# Side-chain substitutions in a minibinder for glxC

The target was protein glxC from Rhodobacterales, and the sequence used may represent a single domain of it.

Target sequence: MQTYDLEANGLRGLNSALQELNGSSNKTAWEIVNPKGSHAIAVGLNSPVEVTVKGSTGYYCAGMNQQATVKVEGSVGPGVAENMMSGTVIVDGDASQYAGATGQGGLLVIKGNASSRCGISMKGIDIVVHGNIGHMCAFMGQAGNLVVLGDAGDALGDSCYEARFFVRGSVKSLGADCIEKEMRPEHIEILKDLLARAGADAKPEEFKRYGSARQLYNFDVDNAQAY

The site consisted mostly of loops, with a helical stretch at one edge, and mixed aromatic and aliphatic side chains with polar and charged ones. An 86-residue minibinder met it through its first two helices and the loop between them.

Starting binder sequence: MKEEYLEIVETFNSPTLAVLAAGGFLEQIAADFLATGRTLSPRGQRRHDELLDLKDRLNEAARNGTDAEMYALLDQAAALLEDIDQ

Folding the sequences together gives this model.
Amino acid sequence: MQTYDLEANGLRGLNSALQELNGSSNKTAWEIVNPKGSHAIAVGLNSPVEVTVKGSTGYYCAGMNQQATVKVEGSVGPGVAENMMSGTVIVDGDASQYAGATGQGGLLVIKGNASSRCGISMKGIDIVVHGNIGHMCAFMGQAGNLVVLGDAGDALGDSCYEARFFVRGSVKSLGADCIEKEMRPEHIEILKDLLARAGADAKPEEFKRYGSARQLYNFDVDNAQAY
Amino acid sequence: MKEEYLEIVETFNSPTLAVLAAGGFLEQIAADFLATGRTLSPRGQRRHDELLDLKDRLNEAARNGTDAEMYALLDQAAALLEDIDQ
């Protein structure tokens, strides 16, 4: 509905206008043209705005997303959707390092490949990568789901806790305390939901699950003593 | 790292959002220190601890801090990242 030419009007104007929608329940649509690899596009959004970025971005695209839907028709630099709390970010191309880093919630979909440290320190974000992921992905993952339709590199899930990893392809190596685990009915339901929401043409039985070698704790309800 | 950090935090209209973004950035860097083995040295371990401490202080300031306290912490984070870059 609204078109914003980033080259003509500048990044600060865009992010200010989007951030000023803060708390609005109205669903509006924005189209960002001529992004030209700019950094920090569409950050800190706290409304159900739909933002389509027509081209590739630099680092920190859609960082701190709280409620928006951000779609990028291109590739993204490091840290896409970093520290996302809720909402949806969809990348048509590839993502660089640290995709979804420290994410607390929401859904990140990467239709291409993600690089190293995808999902590092994830704390509840769901990430679906249609392609491959790189080295040390989901390091120290505390919660959330990482779904990979392609291959994973070295040290997947090193030092993970309750995050879940579903990989259809090969895993070059697992990190410390990360092991292959049984696919149970609740995992199948989670995976079916994420694959559908990500528009991924794959079946749950094609995946293996990986996660923490530690025993499950009964601390996820009203208890704040996680470790 | 300092240059990226500044570009990120300076895009926010609110110091509260800026300190939350800074906290996430420092947490990512601290996790990367562990992932790459930089904490095996005493200096690397000290920097990791400083990153986590400052991350916690940034998050606390977002809840209970004044604007002045938040800006001071953002400056401290920039200084720490500059020191790490060197």

All structures and effects on binding described here were computed by a model, and none was measured in a laboratory. Each variant was made from the baseline, meaning the best design up to that point, and compared with it. All substitutions were in the binder.

## Variant 1: I8M and N13Y

Per the model, binding after I8M and N13Y fell far below that of the starting design. Ile8 in binder helix 1 had rested against target Tyr60, while Asn13 in the binder loop had hydrogen-bonded to target Ser16 and, through its backbone, Gln19. The variant could not be placed reliably, so its contacts were unknown and neither substitution could be singled out. Both were dropped.

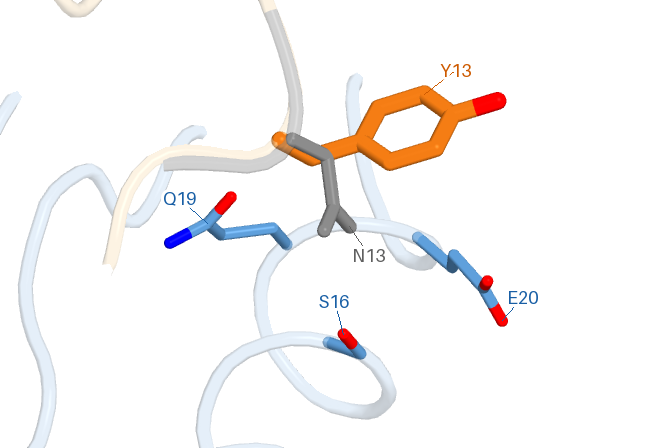
N13Y is overlaid on the earlier pose, with the old side chain gray, the new one orange, and target Ser16, Gln19 and Glu20 blue. These views use one predicted model apiece and draw its polar contacts as dashes; the discussion ignores those that don't recur across predictions.

## Variant 2: L17Q and G24K

L17Q and G24K in binder helix 2 were expected to lower affinity sharply. Leu17 had only grazed the target around Met64 and Gln66, as had Gly24 around Glu82, Asn83 and Thr102. No dependable complex emerged. Lysine may have needed more room than the glycine position offered, although the pairing left that unproven. The baseline stood.

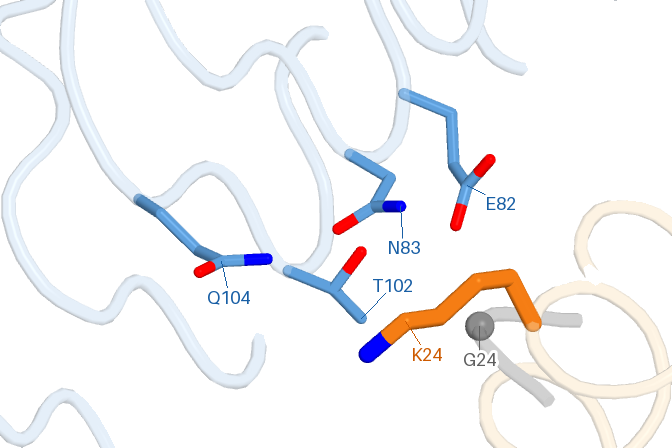
G24K is shown with target Glu82, Asn83, Thr102 and Gln104.

## Variant 3: L17H

Here L17H greatly raised predicted binding. Like the leucine, binder His17 made only glancing contact, staying near target Met64 and Gln66 while exchanging Gln19 and Gly44 for Asn46. Elsewhere, binder Glu7 gained packing against target His39, and binder Asn13 added a hydrogen bond to the backbone of target Ser16 and packing against Gln19.

The histidine's own contacts hardly explained so large a gain. It may have helped the neighbouring loop settle against the target. L17H was carried forward.

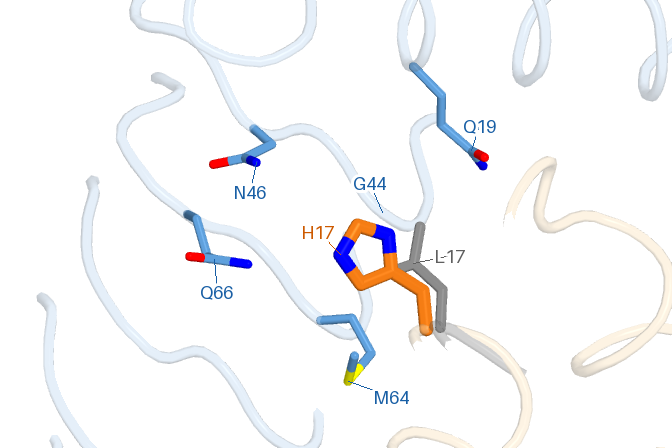
L17H is shown among target Gln19, Gly44, Asn46, Met64 and Gln66.

## Variant 4: N13Y

With N13Y alone, modelled binding dropped steeply relative to the baseline. Binder Asn13 had hydrogen-bonded to both the side chain and backbone of target Ser16, and the tyrosine variant had no trustworthy placement. A compact amide can donate and accept hydrogen bonds at short reach, a geometry that a large phenol ring probably could not reproduce. Asn13 was retained.

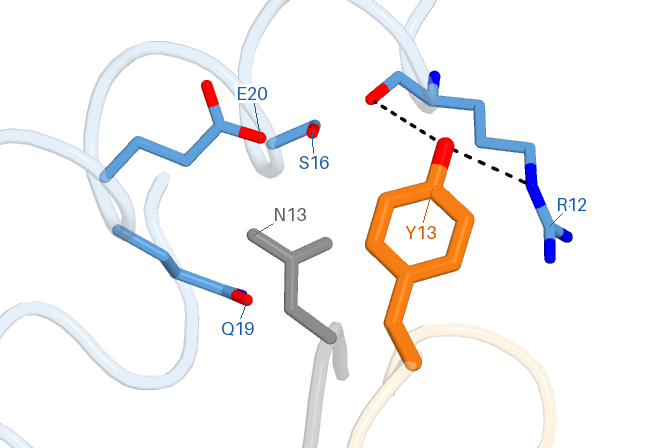
N13Y is shown beside target Arg12, Ser16, Gln19 and Glu20.

## Variant 5: I8F and Q28N

I8F and Q28N were expected to weaken affinity considerably. Binder Ile8 had lain against target Tyr59 and Tyr60, and binder Gln28 against target Tyr98 and Ala101. The new arrangement was too uncertain to interpret. Phenylalanine might have crowded the tyrosines, or the shorter asparagine might have fallen out of reach of its partners. Neither was kept.

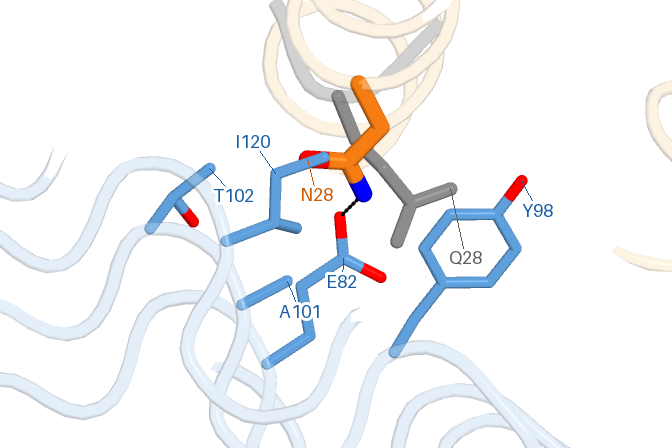
Q28N is shown with target residues including Tyr98, Ala101 and Thr102.

## Variant 6: E4R and E50R

Here E4R and E50R kept predicted binding about steady. Binder Arg4 leaned on target Tyr59 as the glutamate had, while position 50 in binder helix 3 made no lasting contact with either side chain. Reversing both charges to so little effect suggested that neither position depended on being acidic. The baseline was unchanged.

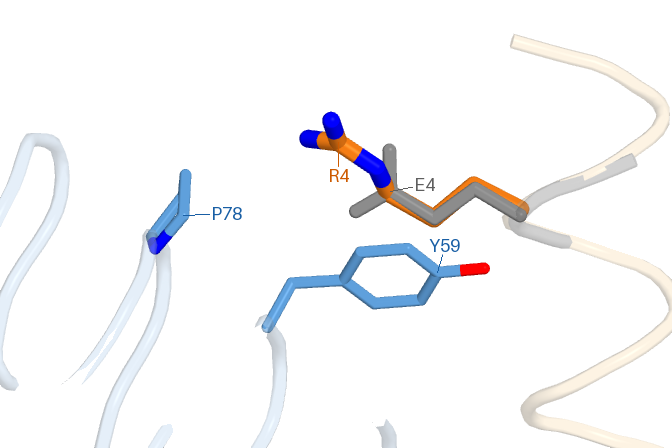
E4R is shown near target Tyr59 and Pro78.

## Variant 7: A21L

Per the model, A21L moved binding far downward. Ala21 in binder helix 2 had sat against target Met64, and with leucine no reliable binding mode was found. The alanine's methyl group probably filled the available space already, so a larger side chain would have pushed the helix away. Ala21 stayed.

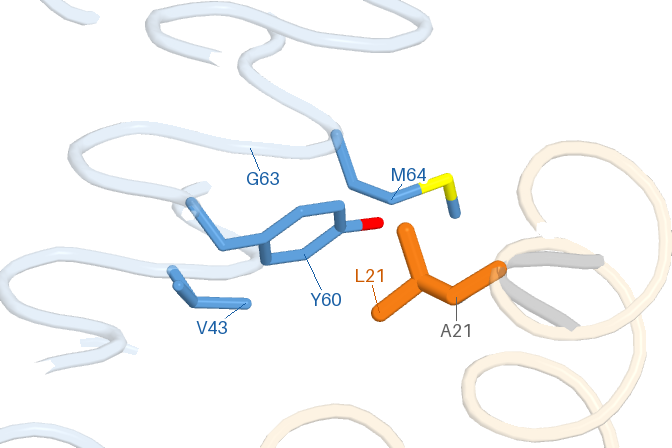
A21L is overlaid on the earlier pose beside target Val43, Tyr60, Gly63 and Met64.

## Variant 8: N13F

N13F in the binder loop was expected to cost a great deal of affinity. The asparagine had engaged target Ser16 and Gln19, whereas the variant could not be positioned with confidence. Phenylalanine has no side-chain hydrogen-bonding group, but tyrosine's hydroxyl had not rescued it either. Together these results suggested a need for a small polar residue, and N13F was discarded.

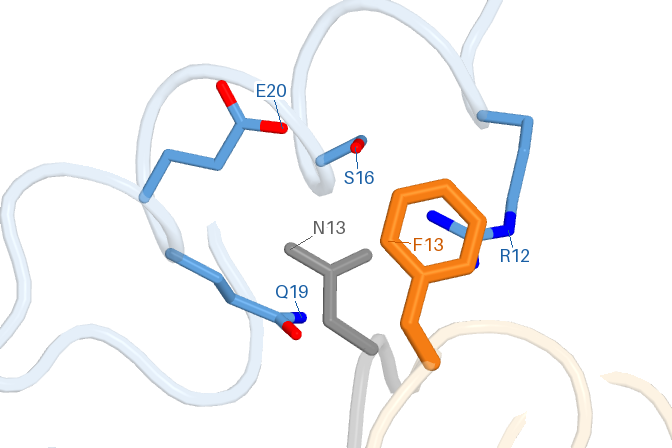
N13F is overlaid on the earlier pose with target Arg12, Ser16, Gln19 and Glu20.

## Variant 9: E7N and A31L

Here E7N and A31L lowered computed binding by a wide margin. Yet binder Asn7 preserved the packing against target His39 and the hydrogen bond to Tyr59, and binder Leu31 touched target Ile120 and Phe139 just as alanine had. The contacts did not explain the loss or identify its source. The pair was set aside.

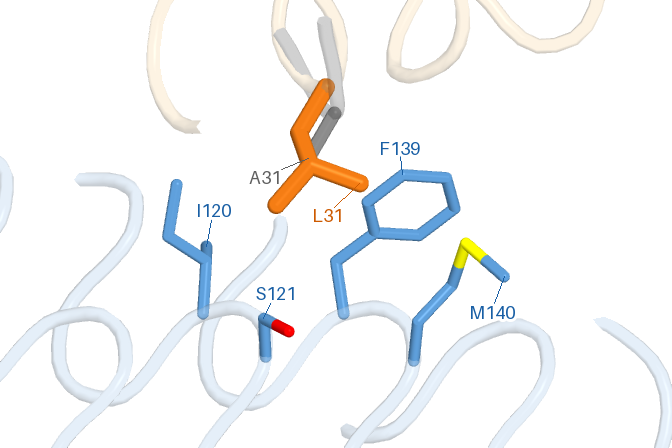
A31L is shown with target Ile120, Ser121, Phe139 and Met140.

## Variant 10: F12Q

After F12Q, modelled binding fell far below the baseline. Phe12 in the binder loop had covered target Val43, Gly44 and Met64, and the variant lacked a credible bound structure. That largely nonpolar patch plausibly suited a broad aromatic ring better than a flexible amide, which is costly to bury without hydrogen-bond partners. Phe12 remained.

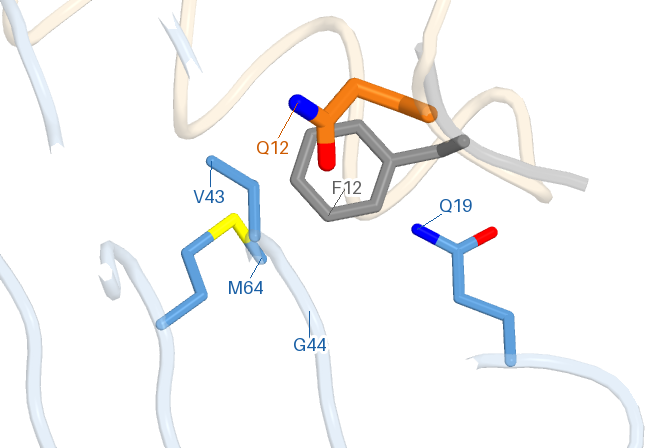
F12Q is shown beside target Gln19, Val43, Gly44 and Met64.

## Variant 11: I8S and D32E

I8S and D32E were expected to reduce affinity severely. Binder Ile8 had contacted target Tyr59 and Tyr60, while binder Asp32 had formed a hydrogen bond with target Tyr98 and a salt bridge with Arg117. The variant's placement was unresolved. Serine offered less nonpolar surface, and glutamate held the same charge farther out, so either could have disturbed the fit. Both were dropped.

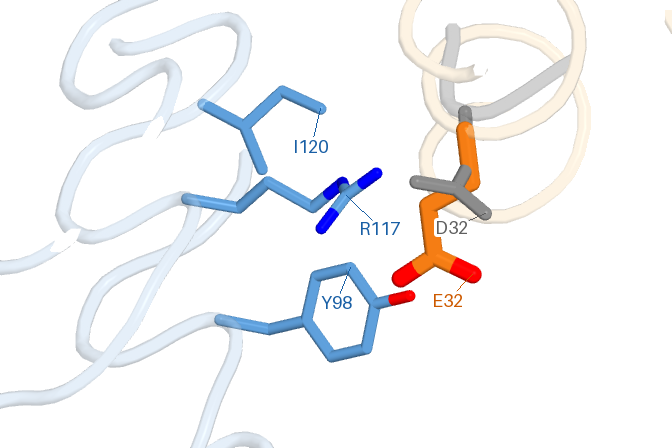
D32E is overlaid on the earlier pose near target Tyr98, Arg117 and Ile120.

## Variant 12: E4I and A35I

Here E4I and A35I raised predicted binding. Binder Ile4 maintained the contact with target Tyr59. Where binder Ala35 had reached only target Phe139, Ile35 also met Arg117 and Met136. Added nonpolar packing may have outweighed the loss of the hydrogen bond from binder Glu7 to target Tyr59, although the credit could not be divided between the substitutions. Both entered the baseline.

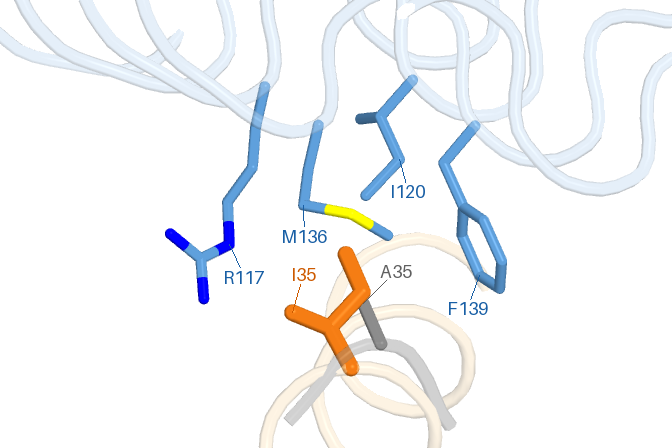
A35I is shown with target Arg117, Ile120, Met136 and Phe139.

## Variant 13: T11Q and A31L

Per the model, binding moved upward after T11Q and A31L. Binder Gln11 retained threonine's hydrogen bond to target Asn15, backbone bond to Gln19 and contact with Val43, and added packing against Leu11 and Asn15. Binder Leu31 reached target Ser121 as well as Ile120 and Phe139, and binder Glu27 gained a hydrogen bond to that serine.

Both substitutions were carried forward. A31L had also appeared in variant 9, so that loss may have reflected E7N or the different surrounding sequence.

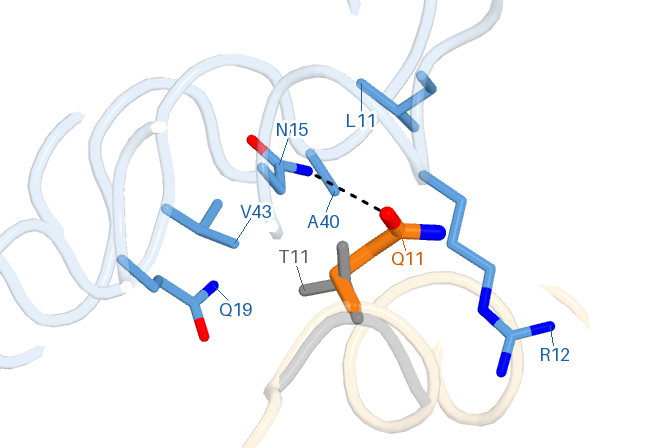
T11Q is shown among target residues including Leu11, Asn15, Gln19 and Val43.

## Variant 14: Q11M

Q11M in the binder was expected to leave affinity essentially intact. Methionine gave up the contacts with target Asn15 and Val43, lay against Leu11 and Arg12, and kept the backbone hydrogen bond to Gln19. The side-chain hydrogen bond therefore seemed replaceable, perhaps by nonpolar packing. The baseline kept Gln11.

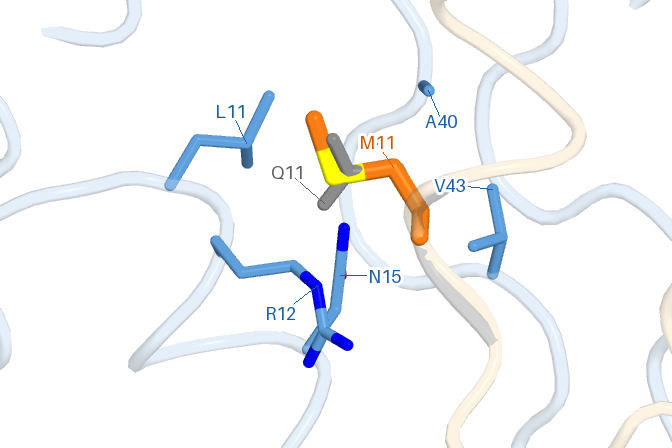
Q11M is shown with target Leu11, Arg12, Asn15, Ala40 and Val43.

## Variant 15: Q11K and D32L

Here Q11K and D32L cut predicted binding drastically, leaving no convincing complex. Lysine replaced the binder glutamine bonded to target Asn15 and may have been repelled by target Arg12. Leucine could reproduce neither the salt bridge from binder Asp32 to target Arg117 nor its hydrogen bond to Tyr98. Either change could have been responsible, and neither was adopted.

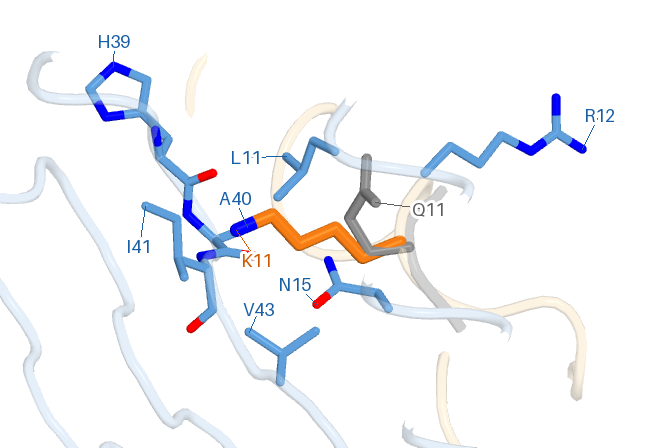
Q11K is overlaid on the earlier pose among target residues including Leu11, Arg12, Asn15 and Val43.

## Variant 16: I8T and I35A

With I8T and I35A, computed binding sank far beneath the baseline. Binder Thr8 still touched target Tyr60, and binder Ala35 touched target Met136 and Phe139 but no longer Arg117. Binder Gln11 also lost its packing against target Val43. Both substitutions removed nonpolar bulk, which may have loosened the interface, so both isoleucines stayed.

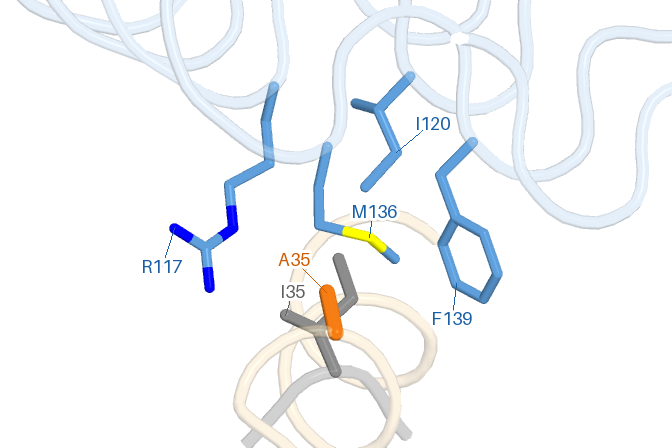
I35A is shown beside target Arg117, Ile120, Met136 and Phe139.

## Variant 17: Q28R and L34M

Q28R and L34M were expected to leave affinity about where it was. Binder Arg28 stayed against target Tyr98 and added a salt bridge to Glu82, while binder Met34 reached target Met140 in addition to Phe139. The cost of desolvating charges and ordering flexible side chains may have offset these extra contacts. The baseline was retained.

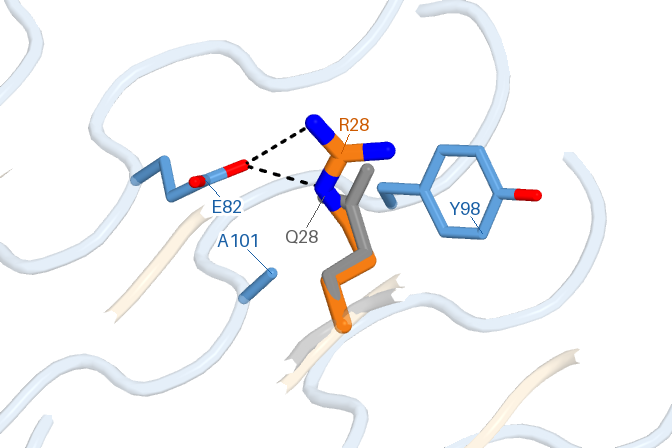
Q28R is shown with target Glu82, Tyr98 and Ala101.

## The design with E4I, T11Q, L17H, A31L and A35I

Variant 13 was the best design overall. Its predicted binding was far better than that of the start, and its interface was modelled with confidence.

Final binder sequence: MKEIYLEIVEQFNSPTHAVLAAGGFLEQIALDFLITGRTLSPRGQRRHDELLDLKDRLNEAARNGTDAEMYALLDQAAALLEDIDQ

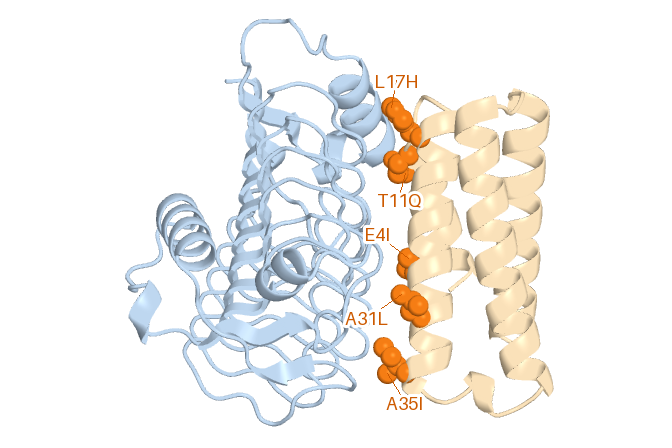
The whole final complex is shown with the target pale blue, the binder pale orange and the side chains that differ from the start as orange spheres.

## What glxC wanted from a binder

In helix 1 and the following loop, the predictions favored Phe12 over target Val43 and Met64, and a compact, polar Asn13 beside target Ser16 and Gln19. They also favored keeping Ile8 against target Tyr60, although it was never changed alone. Binder position 11 accepted glutamine or methionine, and position 4 contacted target Tyr59 with either charged or nonpolar side chains.

In helix 2, they favored histidine at 17, the only gain isolated to one substitution, and a small Ala21 against target Met64. The best design placed nonpolar Leu31, Leu34 and Ile35 around target Phe139, with binder Glu27 and Asp32 forming salt bridges to target Lys123 and Arg117, respectively.

The predictions argued against aromatic rings at binder position 13, glutamine at 12 and leucine at 21. Replacing Ile8 or Asp32, or introducing E7N, L17Q, G24K or Q28N, also looked risky, though that evidence came only from paired substitutions.